Substitutions in a minibinder against a carboxymuconolactone decarboxylase-like protein

The target was a bacterial carboxymuconolactone decarboxylase-like domain-containing protein, possibly represented here by a single domain. The site addressed by the binder was mostly helical, with loop residues from near both ends of the target chain.

Target sequence: MNYAKISPKIMNPLYKCYDEIQKCELDQSLILLVEMRTSQINGCAYCCRLHAEMGRKLGIEEEKLDKLPGWFNSRIYNQKEVLALEWCEALTIGLRDKDLNDLRERLEELFSEKELVDLTSAISVMNALNRMAISIGDHS

The binder was a helical miniprotein of 82 residues, and each trial applied one or more substitutions to the best design so far. No experimental affinity data underlie these comparisons; the structures and outcomes alike are computed predictions.

Starting design: SHQANIDVLRALKDEAIKKNLFGLAEILDNAIDVVREAAAEGKTAQEAAEEVIEFLQSYKDVSSTRPDVVDIIDETFKQLGF

Predicted structure:
């Protein structure tokens, strides 16, 4: 179903939040990698295709996009990217069973409070958009 | 034609992506689906464009503080013949 057309009062604020994330001070390449990885973890085929399209048009390093499913065993990602990818894994897979304290402390060493809120928001919004697309979306 | 409407929407989606407007890019993807649904219902390309305008207007209304979003939506209206 086209849920954005059916329920714009609920969906439009969610898409607007997605647009606002692109105005934050975090590196937009880092945010896209994290959003794309979140979509890979959730198995959102539409979102994965959309992020790959975005990455190519934005000129993000092709190797970083191609290696993202195996990011954990790759050395191409910098320290901030590695921590952000760890964060999206922790928030997306098995959150109930994770002790986030040590990872959060490591993030706080490299990200300001505002940056950490914005990063966490990007991951949370992408999880919400992934769930909408996977569950009731008509994308193929 | 319906394909002409879709081509316009794809071009503006590409522009939105280049400007890091990913929410708007997804909205424009959904607008393409509005055209496809209208076509499947036997509506004319003009009728489909009118539905797209109404759909995009709802997003424009919540985006009044974002001139970058508003500008792309207004350009979309112009290229659809409005």

In the starting model, binder helix 1 lay against target E53, M54 and K57. Binder helix 2 began with backbone hydrogen bonds to target D19 and continued past target Y15 and Y46. Binder helix 3 and the following loop met a stretch of the target running from A4 to K23.

Trial 1 modeled D33A, which appeared to leave binding to the target unaffected. The aspartate, in binder helix 2, had only grazed target N2 and H139, and the alanine kept a marginal contact with N2. The carboxylate probably contributed little at this edge of the interface, and the starting design was retained.

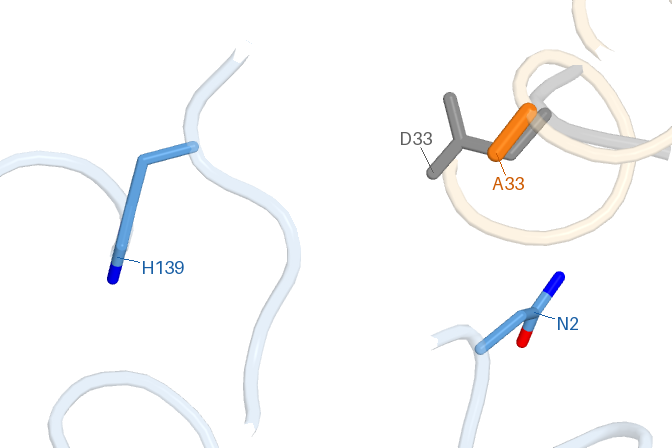
D33A beside target N2 and H139, with the old side chain in gray, the new one in orange and target residues in blue. The close-ups each come from a single predicted structure, whose polar contacts are dashed; only those that persist from model to model count as bonds in the text.

In trial 2, the predicted affinity of the D29M variant was about the same as that of the starting design. D29, also in binder helix 2, had formed a hydrogen bond to target Y46, whereas methionine only brushed that tyrosine. The bond seemed dispensable, perhaps because water could satisfy the same polar groups. The substitution was not kept.

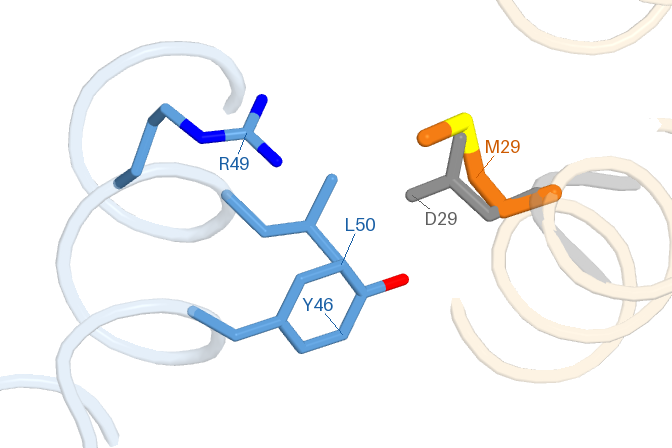
D29M with target Y46, R49 and L50.

With N30F in place in trial 3, the binder was predicted to outperform the starting design. The asparagine in binder helix 2 had rested against target A4 and hydrogen-bonded to target Y15. Phenylalanine gave up that bond, kept the backbone hydrogen bond to target N2, and packed against target Y3, A4 and Y15, while binder V34 gained contact with target K5. A broad nonpolar ring probably suited this patch of tyrosines and alanine better than a small amide did. N30F was carried forward.

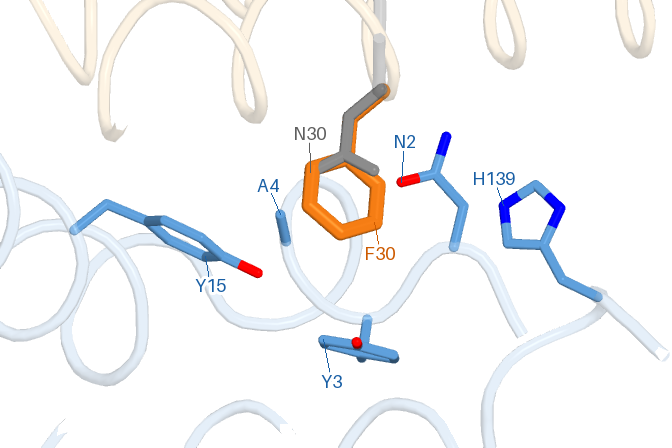
N30F among target N2, Y3, A4, Y15 and H139.

Trial 4 modeled D14E, with no apparent effect on binding relative to the N30F design. Both acids at this position in binder helix 1 formed a salt bridge with target K57 while lying near the negative charge of target E53. The extra methylene presumably left attraction and repulsion in the same balance, and the aspartate stayed.

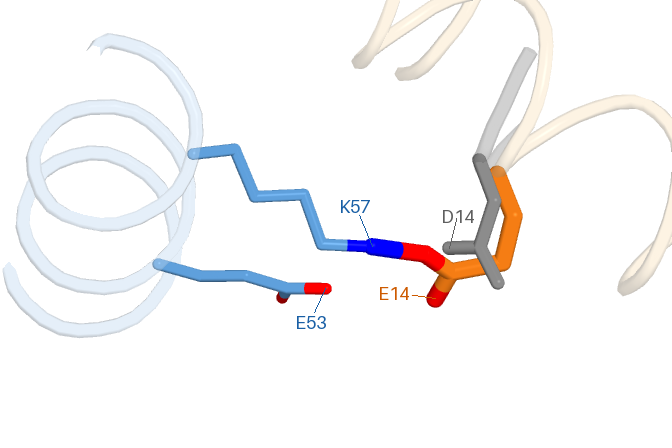
D14E with target E53 and K57.

In trial 5, the computed affinity of the R66G variant was far lower than that of the best design so far. From the loop after binder helix 3, the arginine had formed a salt bridge with target E20, hydrogen-bonded to the backbone of target D19 and lain along target K23 despite their shared charge. Glycine made only glancing contact with target K16 and K23. The lost interactions, possibly compounded by a more flexible loop, were the likely cause, and R66G was discarded.

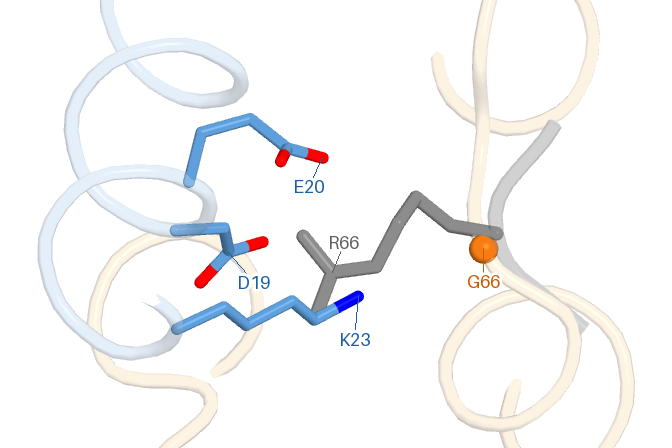
R66G with target D19, E20 and K23.

Carrying S58N + V62A in trial 6, the binder was predicted to underperform the best design so far. Both positions in binder helix 3 had engaged target N12, the serine through hydrogen bonds and the valine through packing. The new asparagine lay against target P8 instead, and the alanine only skimmed target N12 and K16. A looser fit around target N12 may have been responsible, but the effects of the two substitutions could not be separated. Neither was kept.

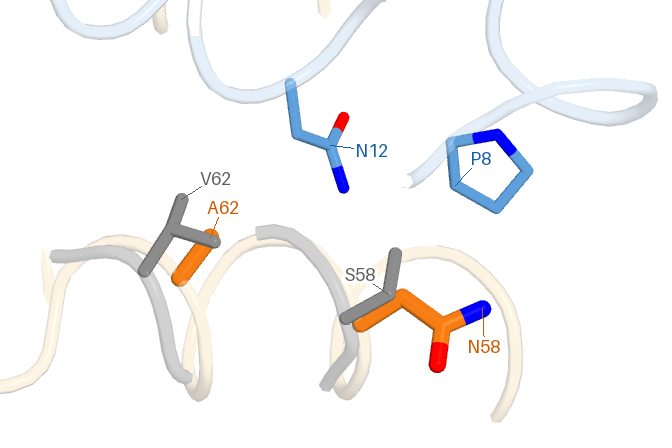
S58N + V62A with target P8 and N12.

Trial 7 modeled I27Y, which appeared to impair binding. The isoleucine in binder helix 2 had packed against target Y15. Tyrosine preserved that contact, reached target A4 and added hydrogen bonds to target N12, so the contacts alone did not explain the decline. The larger, more polar side chain may have been costly to accommodate between the helices, and isoleucine was retained.

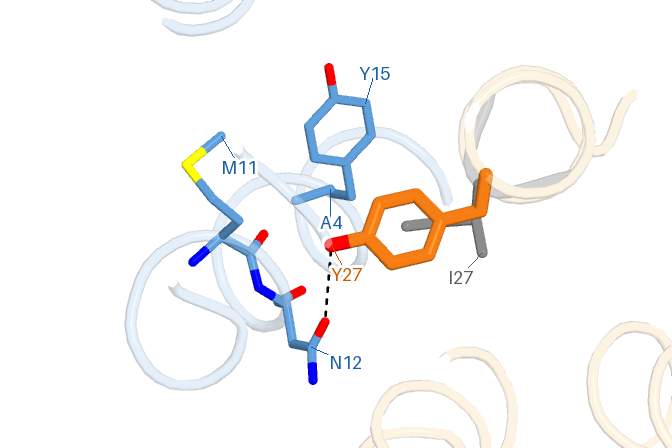
I27Y among target A4, M11, N12 and Y15.

In trial 8, the D33T variant had much the same predicted affinity as the best design so far. Threonine sat more closely against target N2 than the aspartate had, while binder F22 lost contact with target L58. As with alanine earlier, the side chain at this helix 2 position seemed to matter little, and the substitution was not adopted.

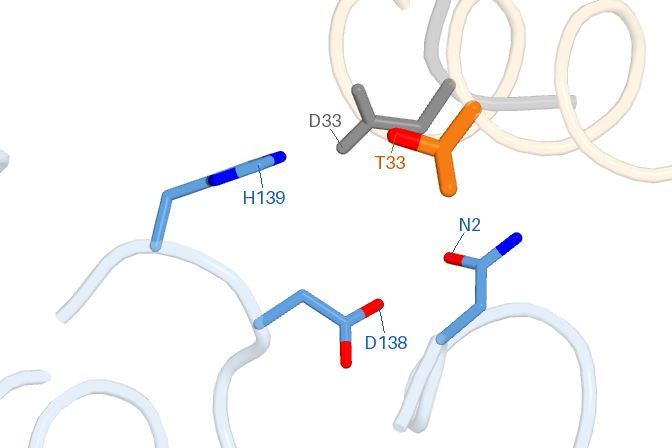
D33T with target N2, D138 and H139.

With L24K in place in trial 9, the binder was predicted to fall far short of the best design so far. The leucine, near the start of binder helix 2, had hydrogen-bonded to target D19 through its backbone. The variant could not be placed reliably on the target, so its contacts were unknown. Although lysine might seem a natural partner for an aspartate, the leucine side chain may have been needed to support the binder's own fold and position that backbone. L24K was discarded.

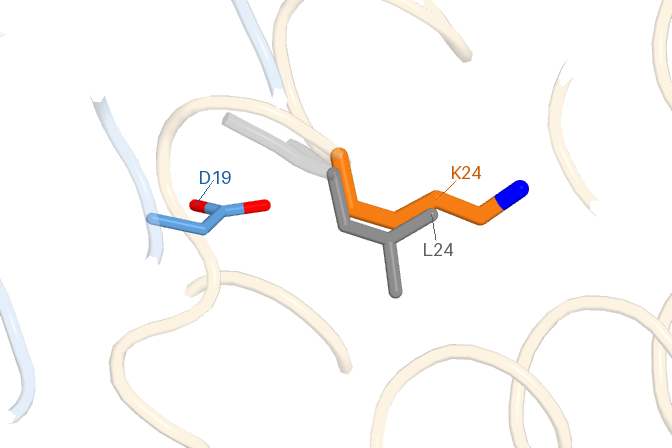
L24K near target D19.

Trial 10 modeled F22P, which appeared to enhance binding. At the start of binder helix 2, phenylalanine had contacted target Y18, Q22, M54 and L58 and made a backbone hydrogen bond to target D19. Proline, which has no backbone amide hydrogen, lost that bond and the L58 contact but kept the rest. Nearby, binder I17 reached target L50, binder N20 met target Q22, and the backbone of binder K19 hydrogen-bonded to target K23. The smaller residue may have let this region settle closer, and proline is generally well tolerated at the start of a helix. F22P was carried forward alongside N30F.

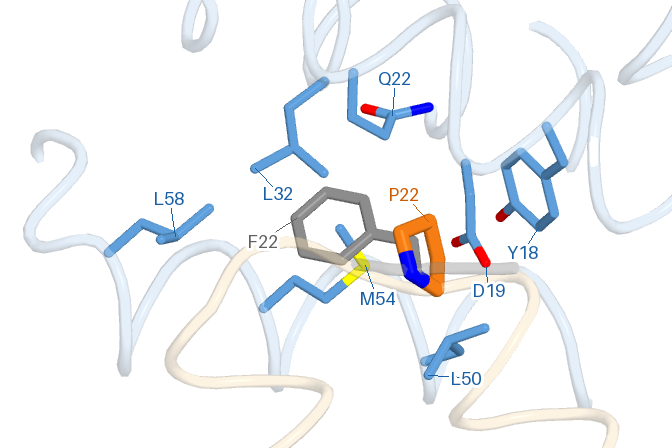
F22P among target Y18, D19, Q22, L32, L50, M54 and L58.

In trial 11, the predicted affinity of the F30I + S58N variant was lower than that of the F22P + N30F design. Isoleucine still met target A4 and Y15 but lacked the phenylalanine's contacts with target N2 and Y3, including the backbone hydrogen bond. The asparagine lost the serine's hydrogen bonds to target N12, and binder F55 came away from target A4. Poorer coverage of the target's N-terminal patch was a plausible cause, although S58N had also been part of an earlier unfavorable pair. Both substitutions were dropped.

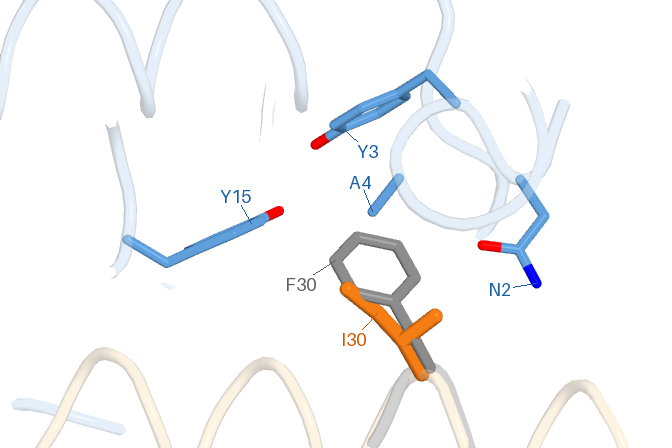
F30I with target N2, Y3, A4 and Y15.

With D29Y in trial 12, the binder was predicted to match the best design so far. Tyrosine traded the aspartate's hydrogen bond to target Y46 for packing that spanned target Y46 and H139. Binder E26 picked up a hydrogen bond to target Y46 and binder K13 a salt bridge with target E53, while binder K19 and L21 lost contact with target K23. These changes may have offset one another, and the aspartate remained.

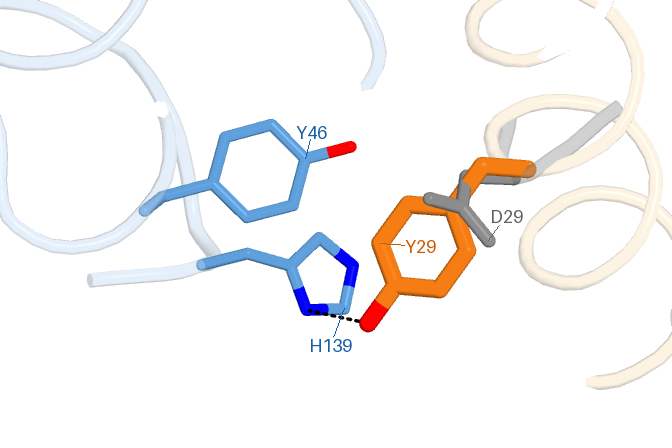
D29Y with target Y46 and H139.

Trial 13 modeled P22A + S58G, and the pair appeared to leave binding unchanged. Like proline, alanine lay against target Y18, Q22 and M54, and it restored the backbone hydrogen bond to target D19. Glycine gave up the serine's hydrogen bonds to target N12. Unless opposing effects canceled, this suggested that small size mattered more than the proline ring at binder position 22, and that the bonds from binder S58 were not essential. The pair was not carried forward.

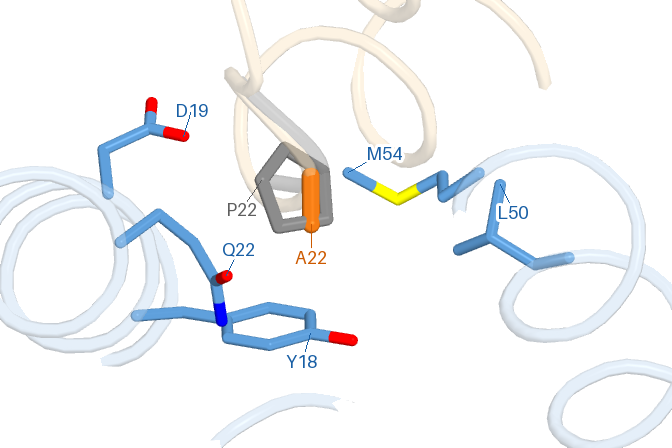
P22A among target Y18, D19, Q22, L50 and M54.

In trial 14, the computed affinity of the E15K + N20G variant was similar to that of the best design so far. Position 15 in binder helix 1 made no persistent contact with the target with either charge. Binder N20, in the following loop, had hydrogen-bonded to target Q28 and the backbone of target Q22 and packed against target Q22 and L58, whereas glycine made only light contacts. The contacts did not explain why this loss was tolerated. Neither substitution was kept.

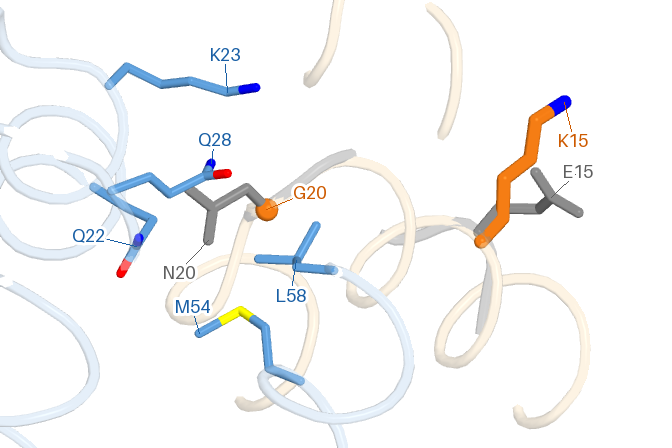
E15K + N20G with target Q22, K23, Q28, M54 and L58.

Bearing F30V + S58F in trial 15, the binder was predicted to underperform the best design so far by a wide margin. Binder F30 had covered target N2, Y3, A4 and Y15, and binder S58 had bonded to target N12, but the variant yielded no dependable arrangement for comparison. Valine may have been too small for the first patch, or phenylalanine too bulky for the second. The pair was discarded.

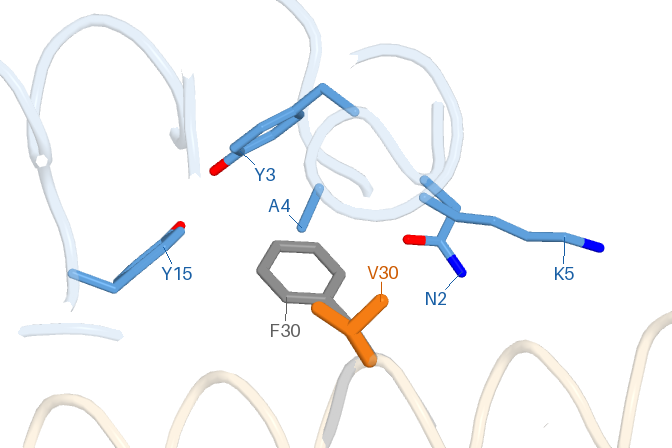
F30V, with the variant laid onto the earlier design's pose, beside target N2, Y3, A4, K5 and Y15.

Trial 16 modeled I27W + Y59W, which appeared to impair binding severely. Binder W27 spread beyond target Y15 to A4, P8, M11 and N12. In binder helix 3, W59 kept the tyrosine's packing against target N12, Y15 and K16 but lost its hydrogen bonds to target D19 and the Y15 backbone. Binder S58 also lost its bonds to target N12. Crowding at binder position 27 would agree with the I27Y result, though removal of the tyrosine hydroxyl may also have contributed. Neither substitution was retained.

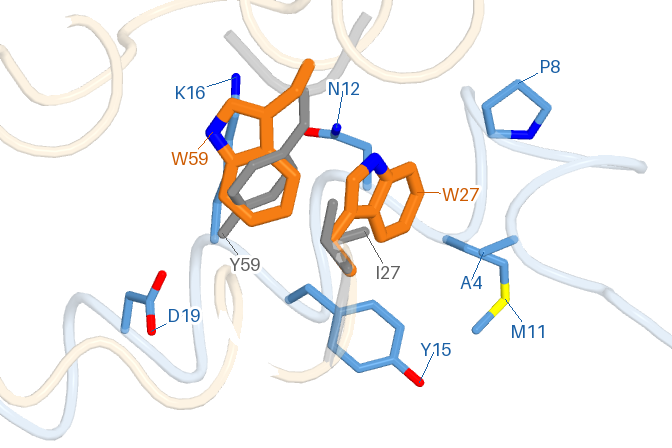
I27W + Y59W among target A4, P8, M11, N12, Y15, K16 and D19.

In trial 17, the predicted affinity of the S58Q + T65D variant was higher than that of the best design so far. Glutamine exchanged the serine's hydrogen bonds to target N12 for packing against target P8. In the loop after binder helix 3, threonine had scarcely reached target K16, whereas aspartate formed a salt bridge with it, despite lying near target E20. Binder D33 also gained packing with target H139, while binder K19 and L21 lost contact with target K23. The new salt bridge was a plausible source of the gain, but neither substitution was tested alone. Both were carried forward.

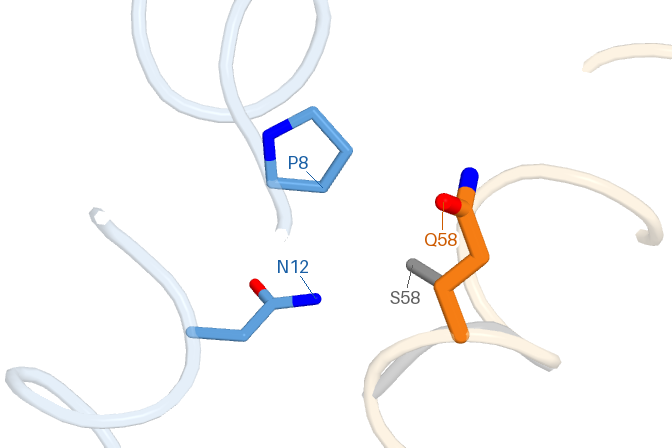
S58Q with target P8 and N12.

The best design overall was therefore F22P + N30F + S58Q + T65D. It was predicted to bind far better than the starting design, and its interface was modeled with confidence.

Final design: SHQANIDVLRALKDEAIKKNLPGLAEILDFAIDVVREAAAEGKTAQEAAEEVIEFLQQYKDVSSDRPDVVDIIDETFKQLGF

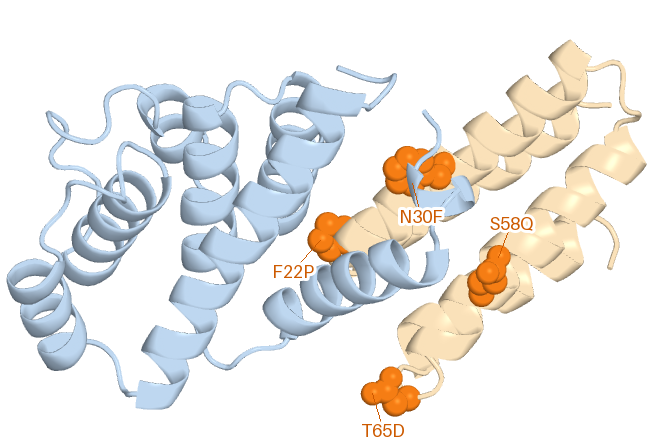
The final complex, with the target in pale blue, the binder in pale orange and the side chains that differ from the start as orange spheres.

Taken together, the predictions favored an aromatic ring at binder position 30, covering target Y3, A4 and Y15, and a compact residue such as proline at binder position 22, against target Y18, Q22 and M54. They favored keeping leucine at binder position 24, where the backbone bonded to target D19, isoleucine at position 27 against target Y15, and arginine at position 66 opposite target E20. Evidence from paired substitutions, which was less certain, supported binder Y59 bonding to target D19, binder V62 against target N12, and binder Q58 with D65 facing target P8 and K16. Binder positions 14, 15, 20, 29 and 33 tolerated the replacements tried. The predictions disfavored lysine at binder position 24, large aromatics at 27 and glycine at 66, and more tentatively isoleucine or valine at 30 and asparagine or phenylalanine at 58.